# A helical minibinder for macrophage migration inhibitory factor

The target is macrophage migration inhibitory factor from Acanthomorphata, the spiny-rayed fishes. The site is made mostly of loops, together with the end of one helix, and the binder is a 66-residue helical protein.

Target sequence: MPMFTVNTNVAKDAVPAAFLSEATSELAKALRKPAQYVAVQVNPDRMMVFGGKDDPCALCHLGSIGSISGSQEKYTKLLSGLLEKHLGISPDRVYISFEDMAAANVGWNNSTFG

Starting binder: MSPEDRAEIERQMRAALRVLRASDRAGGEEDDRLFDLFNRLVEELAADQRARGGDPAEVARFFILN

The predicted pose of the binder on its target:
């Protein structure tokens, strides 16, 4: 169950309508998980600096039940590419944290995946 | 759907997922087509699961744990 969160100082009006759907599709393909189980969240207009500068930047998180270990560099390239293409954020102004989650620790539809 | 039809869709979904995981490389037209098929097969199984009143997480557990 991939979960991707973006916190950015990019303005809401500058986030393309297609960003959420393209991030969903690309993450689903990269993680080999059905797109219907991917969730993407963007939090724009954040009070943020990176290296003490308020130029465009992002703090991101990608969690998944499996499919993380051994692939973090691949996902960094994919996600940094999407952030640059859609939000105009330079790859050197993005941090992405990764979490390999246990199935029992992910709740959905009144249950867990464990 | 019938148990036979469901079993066939499950076989196709498992076969598609095995190929997708084995390729583990950047997408291409063939990879995209196979991935689209995988999505559709999962959607069919999930819809059948809902229609039968079954545990909706059961379909997801297959591709989470595999």

On the target, A28 and K29 lead into a loop running from R32 to Y37, which the binder's helix 2 lies against. Binder helix 3 reaches from that loop to target M1, I65 and the C-terminal stretch from W108 to G114.

All structures and binding outcomes here are computational predictions, and none has been measured. Each trial alters the parent, meaning the best design so far.

## Helix 2 along the target's P34 loop

Trial 1 makes F38R, and the modelled interface deteriorates sharply. In the parent, F38 rests against target P34, a favorable pairing of aromatic and proline rings. With arginine, the binder has no reliably predicted placement, probably because a flexible, charged chain cannot replace that flat surface.

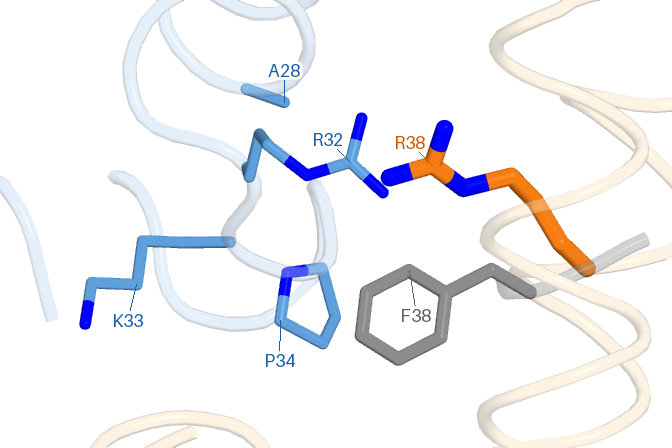
Binder F38R near target R32, K33 and P34, with the old side chain gray, the new one orange and target residues blue. The close-ups each come from a single predicted structure, whose polar contacts are dashed; only those that persist from model to model count as bonds in the text.

With N39Q in trial 2, predicted affinity increases. Glutamine keeps asparagine's hydrogen bond to the backbone of target A35 and also touches P34, while binder F35 gains contact with target K33. The extra methylene may let the side chain lie more closely along the loop. Q39 is carried forward.

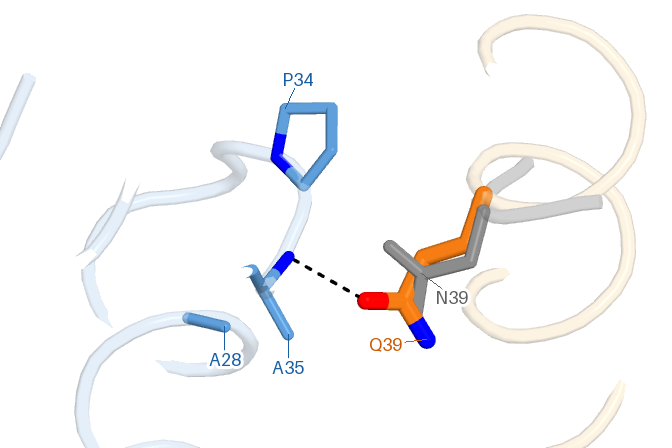
Binder N39Q beside target P34 and A35.

Trial 3 reverses a charge further along helix 2 with E43K, and the modelled interface improves. Glutamate and lysine both only graze target Q36, so the contacts do not explain the gain. K43 joins the parent.

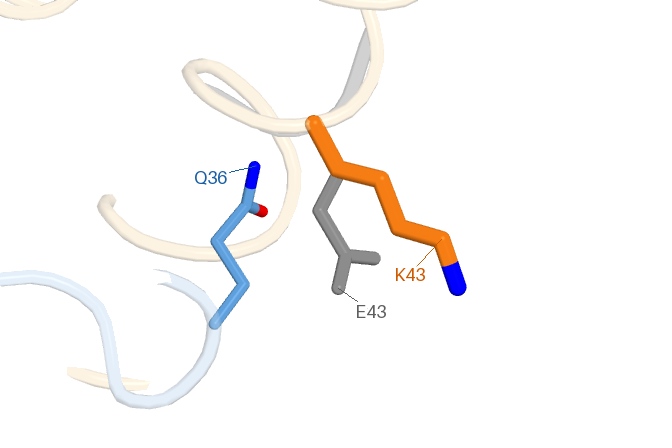
Binder E43K near target Q36.

## The target's C-terminal stretch and R32

A57M, in trial 4, leaves predicted affinity about the same. Alanine on helix 3 touches target F113, whereas methionine also reaches W108, S111 and T112. Binder P56 loses contact with target N109, which may offset the added packing. The parent stays.

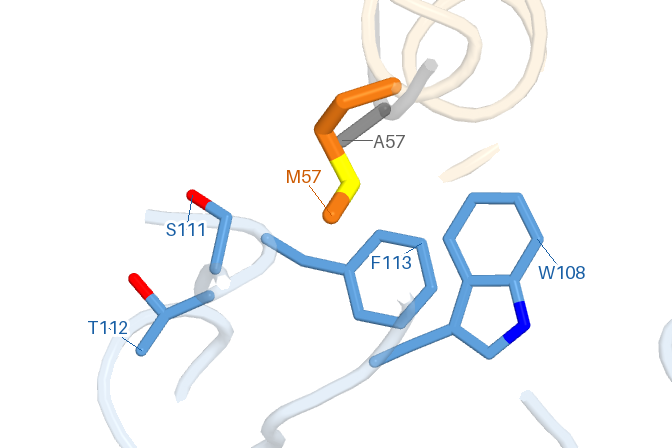
Binder A57M with target W108, S111, T112 and F113.

Trial 5 puts S23A into helix 1, with no appreciable change in the modelled interface. Both residues merely brush target R32, but the contacts around them shift. Binder D24 gains a salt bridge to R32, while binder L20 loses its hold on that arginine and binder D32 its salt bridge to target K29. These exchanges appear to balance, and serine stays.

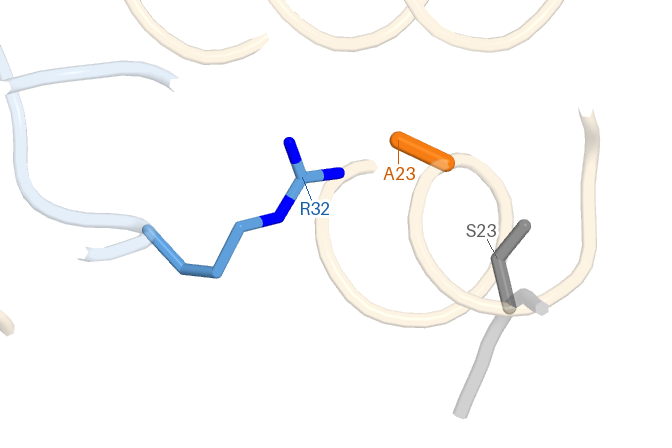
Binder S23A near target R32, with the old binder laid onto the new pose.

Trial 6 combines M13Q, K43E and A57M, and predicted affinity increases. Position 13 on helix 1 has no lasting target contact, and the restored E43 again grazes target Q36. M57 spreads over target W108 and S111 to F113. Binder A60 now meets W108, R61 lies against F113, and D24 pairs with target R32, though binder F35 and F38 lose contact with target K33.

Closer packing on the C-terminal stretch is a plausible contributor, but A57M alone made no difference on this same parent, so the gain belongs to the combination. All three substitutions are carried forward.

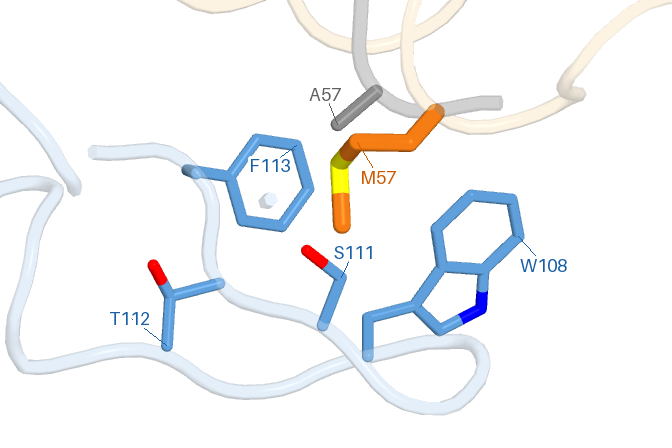
Binder A57M against target W108, S111, T112 and F113.

## The face over target A28 to A35, and helix 1

Trial 7 introduces F35L, V42I and F63L, and predicted affinity decreases steeply. Binder F35 spans target A28, K29 and R32, but leucine reaches only K29. I42 and L63 still touch target P34, while binder P56 loses target W108 and M57 loses T112. Reduced coverage at position 35 is a reasonable suspect, although the three effects cannot be separated.

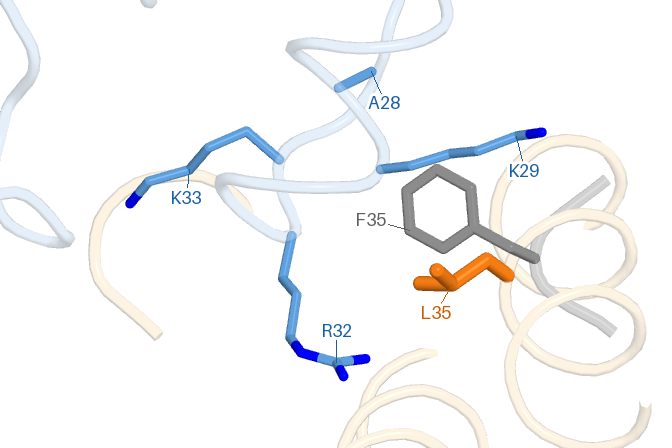
Binder F35L beside target A28, K29, R32 and K33.

The modelled interface is essentially unchanged by Q12R in trial 8. Neither residue at this helix 1 position makes steady contact with the target, so the added charge has no evident partner. It is not kept.

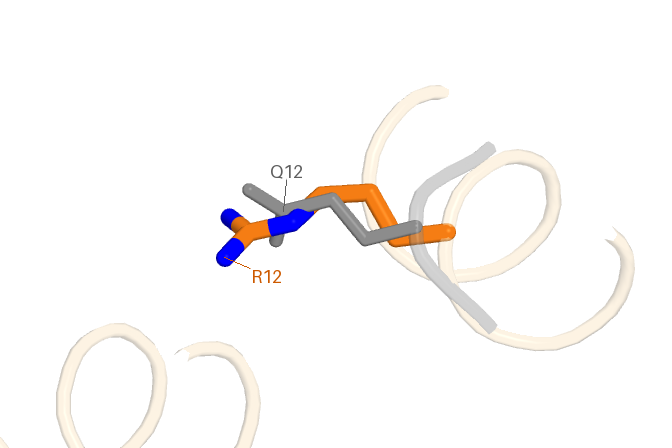
Binder Q12R, with no target residue close enough to be drawn.

In trial 9, F35R, Q39E and V42Y together make the modelled interface deteriorate severely. The parent's residues cover target A28, K29 and R32, hydrogen-bond to A35 and touch P34, respectively, whereas the variant has no dependable pose. Arginine may be repelled by target K29 and R32, glutamate cannot donate a hydrogen bond as glutamine can, and tyrosine may crowd P34. Any of these could contribute.

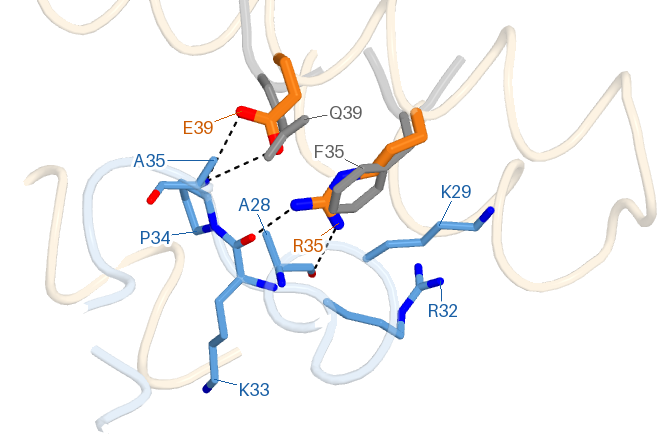
Binder F35R and Q39E near target K29, R32, P34 and A35.

Trial 10 tests A16I, and predicted affinity holds level. This helix 1 position makes no persistent target contact with either side chain, so the extra hydrophobic bulk adds nothing visible to the interface. Alanine remains.

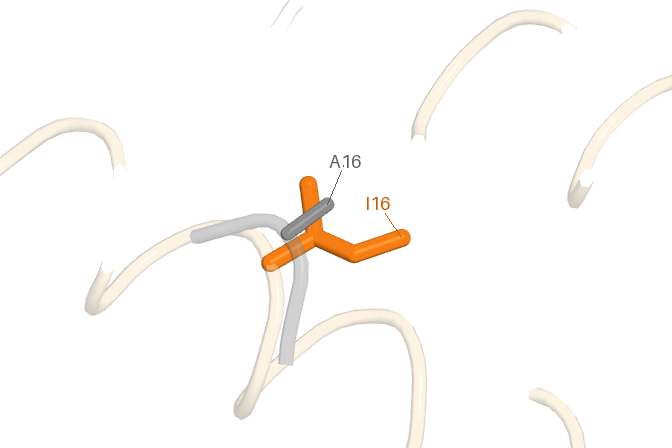
Binder A16I, with no target residue near enough to be drawn.

## Around target R32, P34 and W108

Trial 11 brings together S23N, E43N and A60Q, and predicted affinity decreases greatly. In this parent, binder S23 hydrogen-bonds to target R32; N23 makes a backbone hydrogen bond instead, and binder D24 loses its salt bridge to R32. N43 gains a hydrogen bond to target Q36. Q60 touches the same target Y37, W108 and F113 as alanine, but a larger polar group may fit poorly among those rings. No single substitution can be blamed.

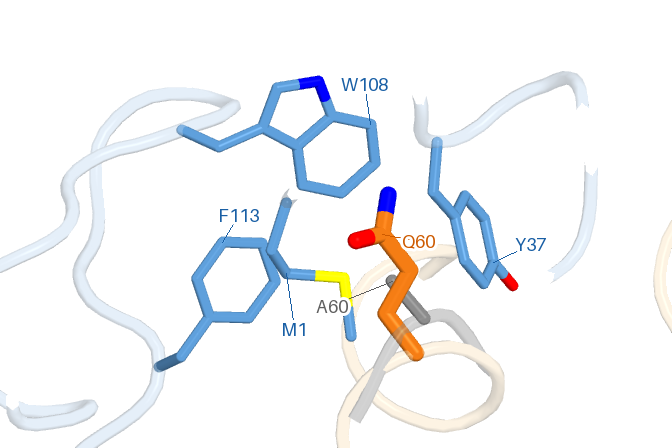
Binder A60Q among target M1, Y37, W108 and F113.

With F38I in trial 12, the modelled interface deteriorates drastically. The ring against target P34 is gone, and no trustworthy pose emerges. Since isoleucine fares as poorly as arginine, hydrophobicity alone seems insufficient, and phenylalanine's shape and reach probably matter.

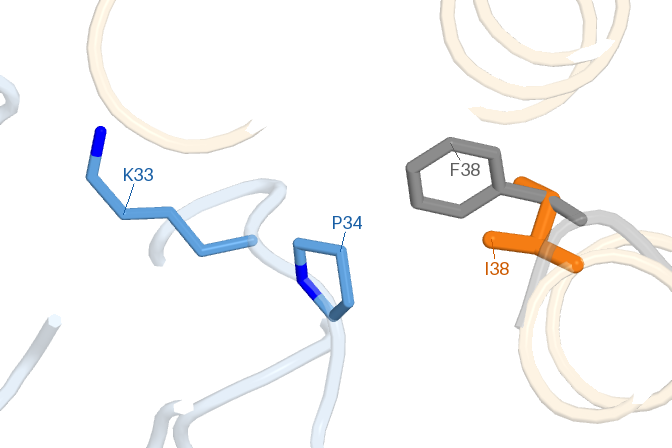
Binder F38I beside target K33 and P34.

Q39L in trial 13 has little effect on predicted affinity. Leucine gives up the hydrogen bond to the backbone of target A35 and lies against P34 and A35 instead. Nonpolar contact can apparently stand in for that bond, but with no gain, glutamine stays.

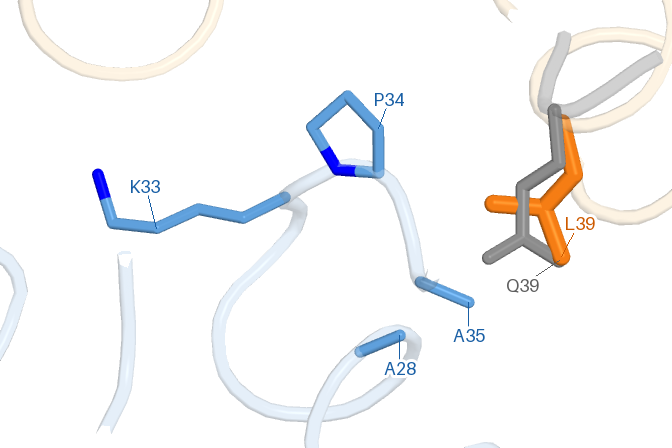
Binder Q39L against target P34 and A35.

Trial 14 makes M57W, and predicted affinity decreases. Tryptophan keeps contact with target W108 and F113 and hydrogen-bonds to the T112 backbone, but no longer covers S111. Its neighbors lose ground: binder P56 leaves W108, A60 leaves F113, and R61 loses its bond to T112. The rigid indole may prop helix 3 away from a surface that both alanine and methionine fit.

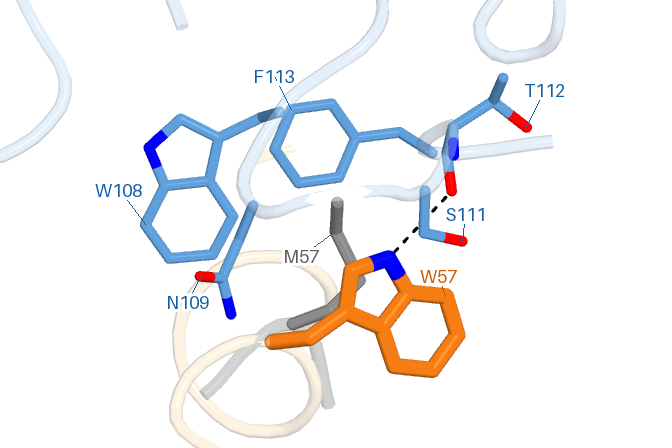
Binder M57W beside target W108, S111, T112 and F113.

The E43L substitution of trial 15 leaves the modelled interface much as it is. Leucine makes fuller contact with target Q36 than glutamate does, but this peripheral patch seems to offer little reward. E43 stays.

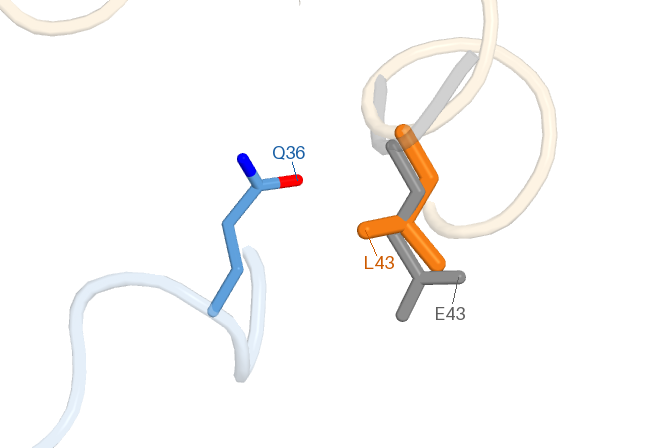
Binder E43L next to target Q36.

For S23Q in trial 16, predicted affinity decreases by a wide margin. Serine's hydrogen bond to target R32 disappears, glutamine only skims K29 and R32, and binder F35 loses its contact with R32. Alanine was tolerated on an earlier parent that lacked this hydrogen bond, so the trouble may be size, with a long side chain disturbing how the arginine sits.

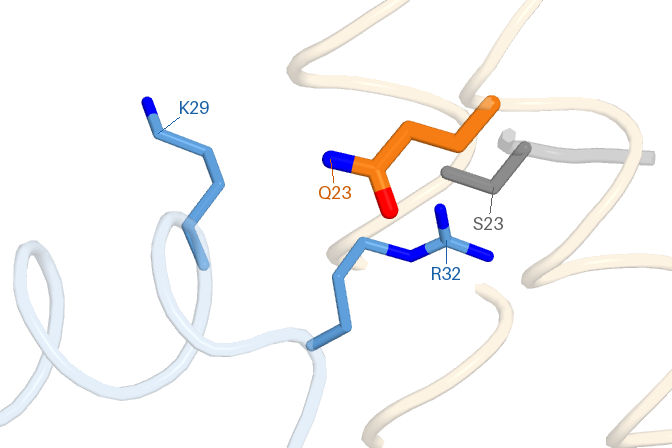
Binder S23Q near target K29 and R32.

Trial 17 adds a hydroxyl with F35Y, and the modelled interface deteriorates. Tyrosine hydrogen-bonds to the backbone at target A28 and K33 and still touches A28 and K29, but loses the packing against R32. The new bonds may not repay that loss and the cost of burying a polar group.

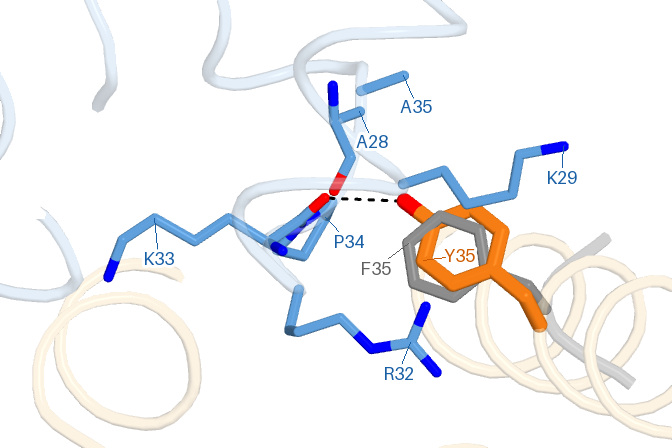
Binder F35Y among target A28, K29, R32 and K33.

## Helix 3 against target M1, Y37 and F113

Trial 18 combines E43G, A60E and F63I, and there is a large decrease in predicted affinity. G43 remains marginal to target Q36, and I63 still touches P34. E60 adds target M1 to alanine's contacts, while binder I64 loses its hold on target K33 and Y37. A carboxylate among aromatic rings is probably costly, though glycine may also weaken helix 2 and the loss of the F63 ring may matter.

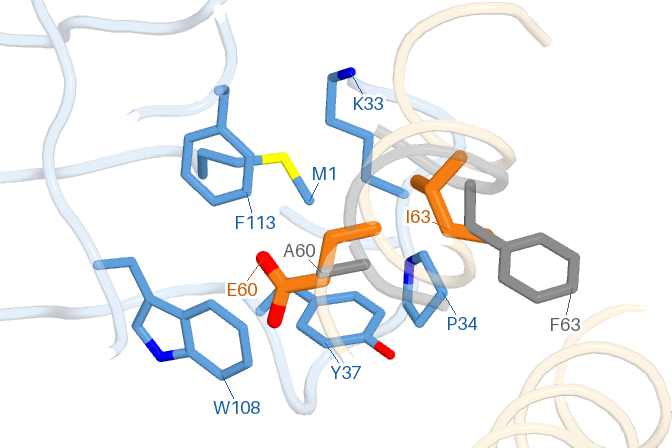
Binder A60E and F63I near target M1, P34, Y37, W108 and F113.

Trial 19 makes R61E, I64M and L65R, and the modelled interface deteriorates. Binder R61 hydrogen-bonds to the backbone of target T112 and F113, which glutamate scarcely reaches. M64 keeps target M1, I65, F113 and the backbone bond to K33, but loses packing on K33 and Y37. Binder position 65 goes from glancing contact to nothing steady. Losing arginine's hydrogen-bond donors is a plausible cause, though it is not tested alone.

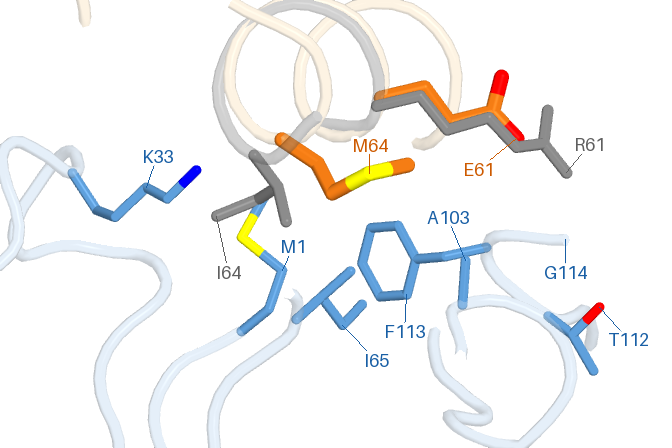
Binder R61E and I64M near target M1, K33, I65, T112 and F113.

## The whole interface

The best design comes from trial 6 and differs from the start by M13Q, N39Q and A57M, with position 43 back at glutamate. Its predicted affinity is far higher than the start's, and its interface is modelled with confidence.

Final binder: MSPEDRAEIERQQRAALRVLRASDRAGGEEDDRLFDLFQRLVEELAADQRARGGDPMEVARFFILN

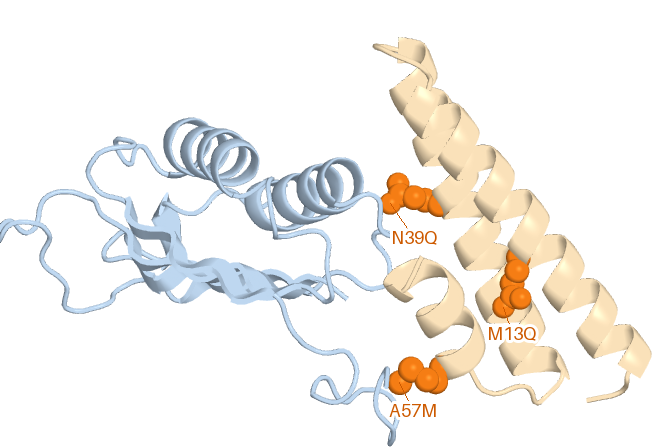
The final complex, with the target pale blue, the binder pale orange and side chains that differ from the start as orange spheres.

On helix 2, the predictions favor phenylalanine at binder position 38, against target P34, and at 35, across target A28, K29 and R32. Arginine and isoleucine at 38 are very costly, and even tyrosine at 35 is a setback. Position 39 accepts glutamine or leucine along the loop, while 43 tolerates varied side chains. Near target R32, the predictions favor a small residue at binder 23, and the best model pairs binder D24 and D31 with R32 and binder D32 with target K29.

On helix 3, they favor methionine or alanine over tryptophan at binder 57, facing target W108 and F113. With less certainty, since these positions change only in combinations, they favor a small nonpolar A60, R61 bonding to the target's C-terminal backbone, I64 against target M1, Y37, I65 and F113, and V42 and F63 on target P34. Added bulk or charge at these close contacts is best avoided, and extra hydrogen bonds or packing do not by themselves raise predicted affinity.